# Nanobody substitutions at a helical face of the toxin RelE

The surface this nanobody covers on RelE, a bacterial addiction module toxin, is mostly helical, with a strand tryptophan and the N-terminal loop also taking part. It mixes acidic and basic side chains with aromatic and aliphatic ones. None of the binders here has been made or tested, so both the structures and the effects on binding are computed.

Target sequence: MTMLSASPSIKPVVWIGSTKADLRNFPEEVKDSIGFALYVAQQGGKHADAKPLRGFGSAGVLEIVEDHDGDTYRAVYTVRLAGRVYVLHAFQKKSKTGIETPKAEINLIKSRLKRAEEEHAAWLERRKGTKEHG

Starting nanobody: EVQLVESGGGLVQPGGSLRLSCAASGFAFRYSIMSWVRQAPGKGLEWVATIGQNPSDTDYVDSVKGRFTISRDNAKKSLYLQMNSLRAEDTAVYYCARRLYWEPEPDYRGQGTLVTVSS

A model of the two together, with the target as the first chain:
């Protein structure tokens, strides 16, 4: 159905790994909040609550953090790969853990950033093969 | 729990007006994309109008442009459809629907409210 989401001027979201399925499992309020943050990124902006992820600032990796019912939900994405928003991770952090992102999640984000860079390079190559006039 | 409750439907003569309301709860209404969809007797669902987080970001099916206005009140968590210059073909059950920004289709809708346009 024709909707606002079909606007040709916004960047598509590319979901790395299980990120879309992971996000679908979040509470409804969290899904709406993270969804809007991604939409702002798709338009070339930055949601007020999106912060550079520690250790990834030069890579343009941002994190949106939403607290809900005593738990913390995080979505990690990058906007540095031109023309697309890559979602790298979505996960829940229980209230009794510290503020910092656990090492296992950081390692997954690093791995998925590399996958996103590879996917983006492949996408750019495909566009060169068909671009000439567009 | 996501809840969407429509109201304001009724019987109206052609050329008349009605204002539909939808009370929302259980999600972050202020961040959501909201739509009205309708189902005429014996027919499938038809998209009517959509409003983004920015209230001026609206879109309408051609058949209602200039006659219907979608609006929202984030403080009241309410969605509205002002329907003017109603026609017989507008007769339908009207549903309020929520769509996540990253999904192409609505994932929740209310029970609907019946609008009958008849002499």
């Amino acid at each position: 159905m024709t909707m606002l989401s079909a606007s040709p001027s916004i960047k598509p979201v590319v979901w790395i790994g299980s990120t879309k399925a992971d996000l679908r499992n979040f509470p409804e309020e969290v899904k709406d909040s993270i969804g809007f943050a991604l939409y702002v990124a798709q338009q070339g902006g930055k949601h007020a609550d999106a912060k550079p992820l520690r250790g990834f600032g030069s890579a343009g990796v941002l994190e949106i953090v939403e607290d809900h019912d005593g738990d913390t939900y995080r979505a990690v994405y990058t906007v540095r790969l031109a023309g697309r928003v890559y979602v790298l991770h979505a996960f829940q952090k229980k209230s009794k853990t510290g503020i910092e992102t656990p090492k296992a999640e950081i390692n997954l984000i690093k791995s998925r950033l590399k996958r996103a860079e590879e996917e983006h390079a492949a996408w750019l190559e495909r566009r060169k093969g068909t671009k000439e006039h567009g | 729990e996501v809840q969407l409750v429509e109201s304001g439907g009724g019987l109206v003569q052609p050329g008349g007006s009605l204002r539909l309301s939808c009370a929302a709860s259980g999600f972050a209404f202020r961040y959501s994309i909201m739509s009205w969809v309708r189902q005429a007797p014996g027919k499938g669902l038809e998209w009517v109008a959509t409003i983004g987080q920015n209230p001026s970001d609206t879109d309408y099916v051609d058949s209602v442009k200039g006659r219907f206005t979608i609006s929202r009140d984030n403080a009241k968590k309410s969605l509205y459809l002002q329907m003017n210059s109603l026609r017989a073909e507008d007769t339908a059950v009207y549903y309020c629907a929520r769509r996540l920004y990253w999904e192409p289709e609505p994932d929740y809708r209310g029970q609907g409210t019946l609008v009958t346009v008849s002499s």

Numbering runs sequentially along each chain and follows no antibody scheme. In the starting model, the binder's CDR1 lies against target Asp32, Ser33 and Phe36, and CDR2 meets target Leu4 and Phe36. CDR3 reaches from target Lys20 and Arg24 across to Tyr39. Each variant is built on the best design so far, called the template, and is compared with it.

1. If Ile33→Val is made, the binder is predicted to bind RelE better. This CDR1 position has no lasting contact with the target as either residue. Valine keeps the β-branched shape and is one carbon smaller, so it may fit more comfortably within the nanobody, but the contacts do not explain the gain. Val33 goes into the template.

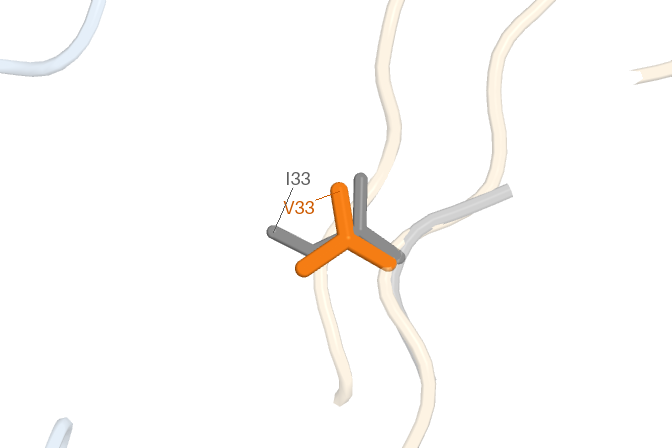
Ile33→Val, with the old side chain in gray and the new one in orange; target residues, blue in the close-ups, are too distant to appear here. The close-ups each come from a single predicted structure, whose polar contacts are dashed; the text counts only contacts that most of the models share.

2. Variant Tyr31→Trp behaves in the model as a severely compromised binder. In the template, this CDR1 tyrosine rests against target Asp32, Ser33 and Phe36. With tryptophan, the nanobody cannot be placed reliably on the target. A plausible reading is that the larger indole does not fit a space that suits a phenol ring. Tyr31 stays.

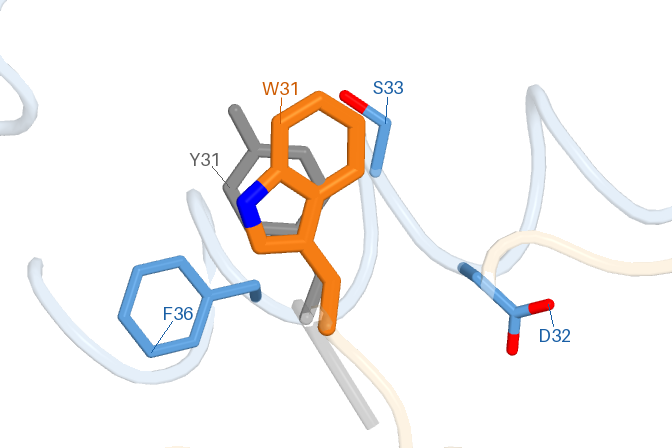
Tyr31→Trp beside target Asp32, Ser33 and Phe36.

3. After Phe27→Arg, the computed affinity is much lower. The CDR1 phenylalanine lies against target Asp32, whereas the arginine variant has no dependable binding geometry. Arginine looks like a natural partner for this acidic stretch, which includes target Glu28 and Glu29, but its charge apparently cannot make up for exchanging a ring for a long, flexible chain.

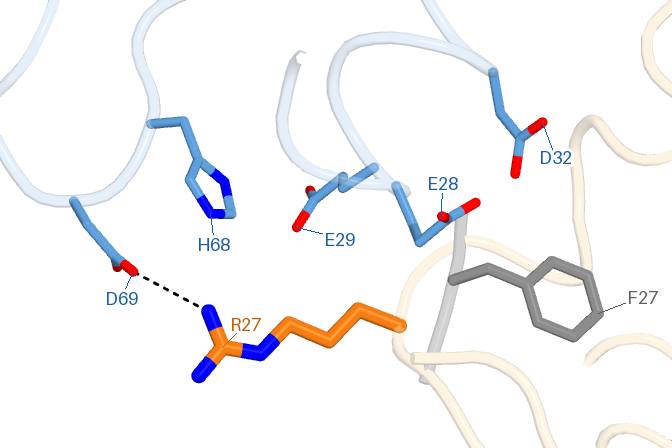
Phe27→Arg with target Glu28, Glu29, Asp32, His68 and Asp69.

4. Predicted affinity for the Asp57→Leu variant goes down sharply. In the template, this CDR2 aspartate only grazes target Tyr39, and with leucine the arrangement of the complex becomes uncertain. So faint a contact does not account for so large a loss. The aspartate may help shape its loop, or the position may simply need a polar group.

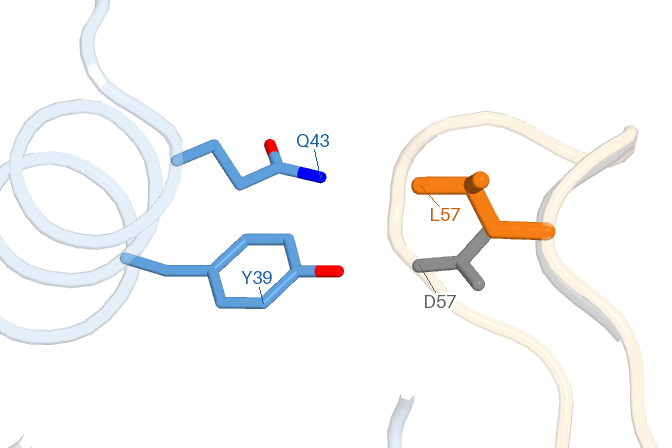
Asp57→Leu overlaid on the template's pose, with target Tyr39 and Gln43.

5. With Phe27→His, the binder is expected to bind better. Histidine sits against target Asp32 just as phenylalanine does. It keeps a flat ring in CDR1 and adds nitrogens able to donate hydrogen bonds, which probably makes it a better neighbour for a carboxylate. His27 joins Val33 in the template.

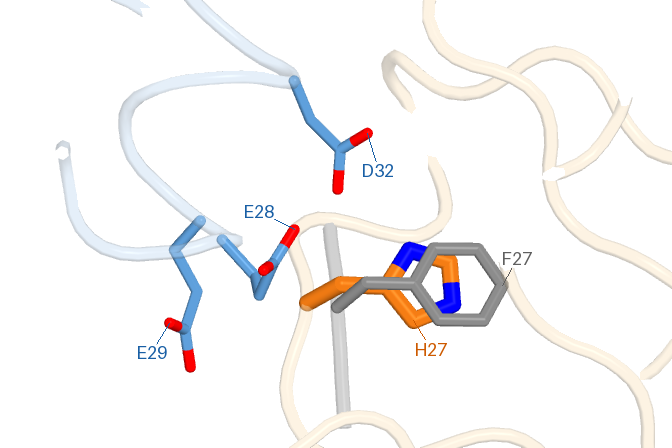
Phe27→His next to target Glu28, Glu29 and Asp32.

6. Variant Tyr101→Glu is modelled as a far weaker binder. This CDR3 tyrosine covers target Gly35, Phe36 and Tyr39, where the glycine leaves room for a ring to approach the helix beside the aromatic side chains. The glutamate variant yields no trustworthy complex, probably because it removes that broad contact and brings a charge to a largely nonpolar patch.

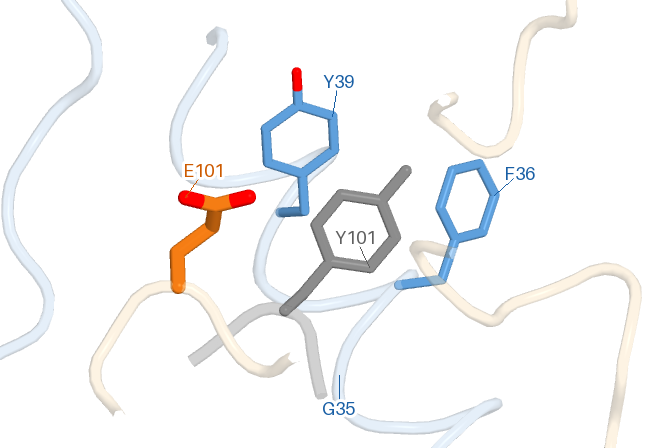
Tyr101→Glu overlaid on the template's pose, with target Gly35, Phe36 and Tyr39.

7. After Gln53→Tyr, the predicted affinity is far lower. Both residues touch target Phe36 from CDR2, but in the variant the binder's Tyr101 loses its contact with target Gly35. Since Tyr101 also leans on target Phe36, the added ring may crowd it out of position. Gln53 stays.

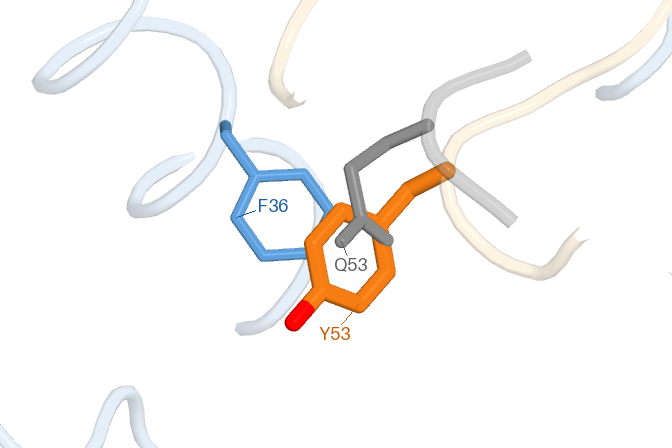
Gln53→Tyr beside target Phe36.

8. Computed affinity for the Trp102→Glu variant falls steeply. The CDR3 tryptophan nestles among target Trp15, Leu23, Lys31 and Gly35, and with glutamate no convincing bound position emerges. Although a carboxylate could in principle pair with the lysine, this site is mostly hydrophobic and seems to need a nonpolar occupant.

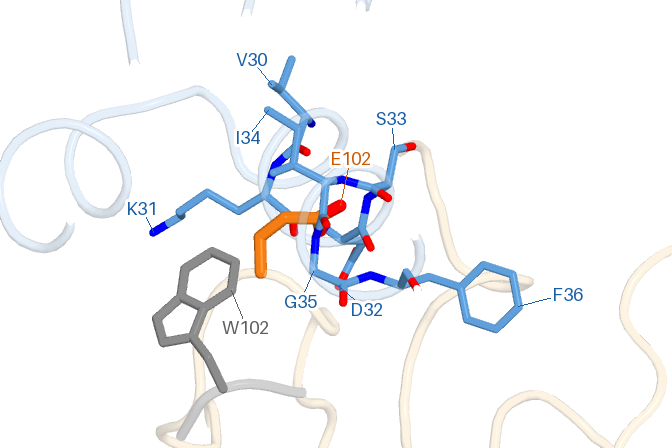
Trp102→Glu overlaid on the template's pose, with target residues Val30 through Phe36.

9. If Ser35→Gln is made, the model expects tighter binding. Neither residue at this CDR1 position keeps up a contact with RelE. Elsewhere, the binder's Arg98 comes close to target Lys31, a pairing of like charges that hardly explains an improvement. Glutamine may instead support the binding loops from within the nanobody. Gln35 is carried forward.

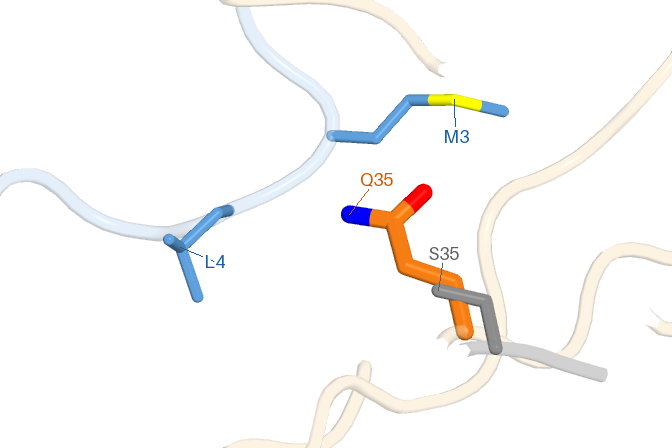
Ser35→Gln with target Met3 and Leu4.

10. Variant Arg99→Val comes out as a weaker binder in the prediction. The CDR3 arginine just brushes target Leu4, while valine makes no persistent target contact. The binder's Trp102 picks up a contact with target Lys20, which hints at a small shift of the loop. A short, β-branched residue may suit CDR3 poorly here, though the contacts leave the cause open.

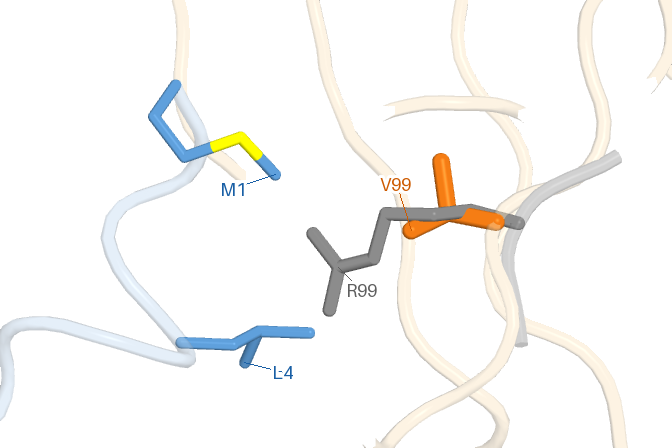
Arg99→Val with target Met1 and Leu4.

11. After Gln53→Ile, the modelled affinity is much lower. Isoleucine still meets target Phe36, so no lost contact accounts for the drop. Taken with the tyrosine variant, this suggests that touching Phe36 is not enough, and that the position favors glutamine's slim, flexible chain or its polar tip.

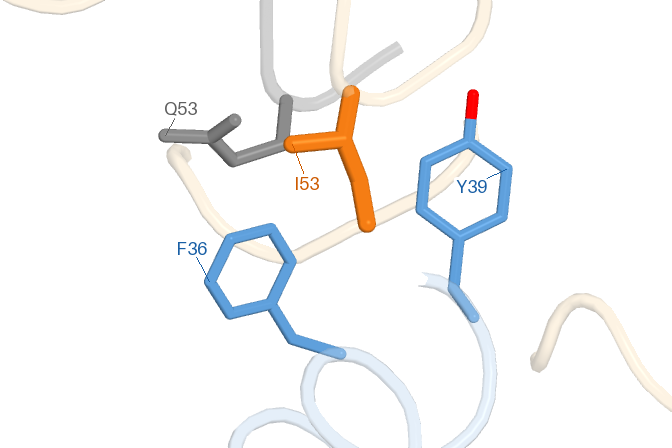
Gln53→Ile beside target Phe36 and Tyr39.

12. Predicted affinity for the His27→Asn variant drops a long way. In the current template, the histidine lies against target Glu28 and Asp32, but the asparagine variant has no well-defined placement on RelE. Asparagine can mimic some of histidine's hydrogen bonding, so polarity alone seems insufficient. As with arginine at this position, the missing ring is a likely cause.

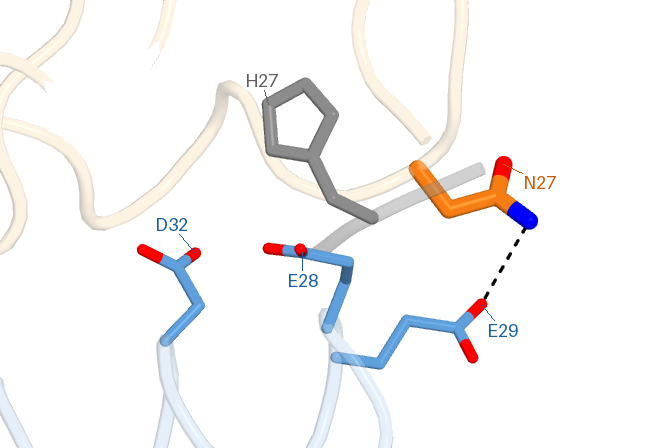
His27→Asn next to target Glu28, Glu29 and Asp32.

13. With Trp102→Phe, the binder is predicted to bind more tightly. Phenylalanine keeps the tryptophan's contacts with target Trp15, Leu23, Lys31 and Gly35. Unlike glutamate, it preserves a hydrophobic ring, and its smaller size may let it settle into the same site more easily. Phe102 enters the template.

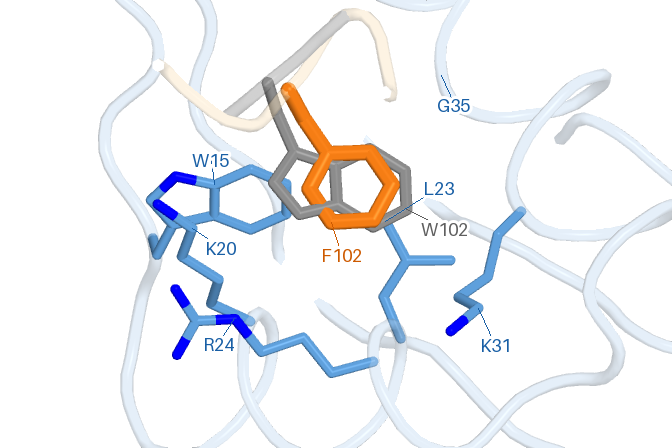
Trp102→Phe among target Trp15, Lys20, Leu23, Arg24, Lys31 and Gly35.

14. Variant Arg99→Lys behaves in the model as roughly equivalent to the template. Here the arginine touches target Thr2 and hydrogen-bonds to it, while lysine holds no steady contact. That bond therefore seems to be worth little. Set beside the valine result, this suggests that length or positive charge matters more. The template keeps Arg99.

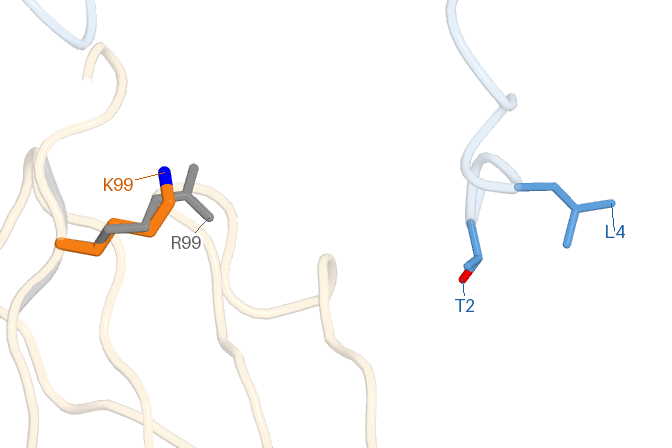
Arg99→Lys with target Thr2 and Leu4.

15. After Glu103→Asp, the expected affinity is far lower. Either acid forms salt bridges from CDR3 to target Lys20 and Arg24. However, the variant loses a hydrogen bond that the template now has between the binder's His27 and target Asp32. Aspartate is one methylene shorter, so holding the salt bridges may pull the nanobody out of alignment at CDR1. Glu103 stays.

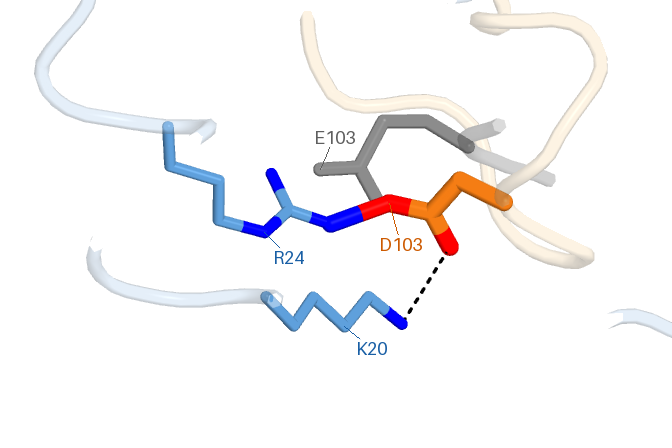
Glu103→Asp facing target Lys20 and Arg24.

The best design of the series is Phe27→His + Ile33→Val + Ser35→Gln + Trp102→Phe. It is predicted to bind far better than the starting nanobody, and its interface is modelled with confidence.

Final nanobody: EVQLVESGGGLVQPGGSLRLSCAASGHAFRYSVMQWVRQAPGKGLEWVATIGQNPSDTDYVDSVKGRFTISRDNAKKSLYLQMNSLRAEDTAVYYCARRLYFEPEPDYRGQGTLVTVSS

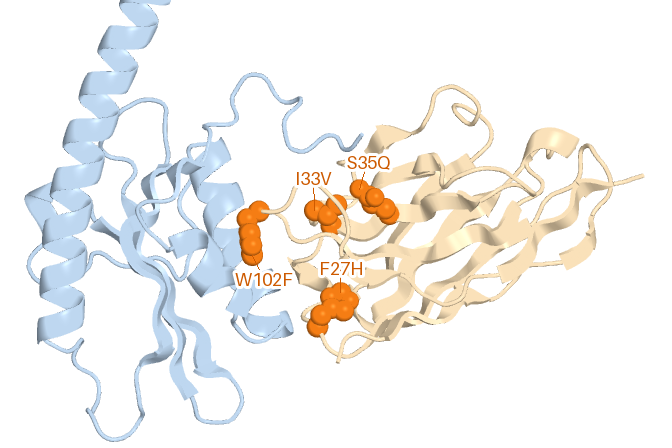
The whole final complex, with RelE in pale blue, the nanobody in pale orange and the side chains that differ from the start as orange spheres.

For this face of RelE, the predictions favor aromatic rings of the right size over the nonpolar surface. The binder's Tyr101 covers target Gly35, Phe36 and Tyr39, and its Tyr31 also meets Phe36. At binder position 102, phenylalanine suits the site around target Trp15 and Leu23 better than tryptophan does.

The charged patches call for polar partners with suitable shape and reach. The binder's Glu103 pairs with target Lys20 and Arg24, and its His27 offers target Asp32 a ring that can hydrogen-bond. In the final model, target Glu28 and Asp32 also form salt bridges with the binder's Arg98 and hydrogen-bond to its Tyr108 and Ala28 backbone, respectively, though no variant probes those positions. Among the binder's other residues, the predictions favor Val33, Gln35, Gln53, Asp57 and either arginine or lysine at 99.

They argue against glutamate at binder positions 101 and 102, tryptophan at 31, losing the ring at 27 and shortening the acid at 103. Greasier replacements at 53, 57 and 99 are also predicted to weaken binding, even where the neighbouring target residue is hydrophobic.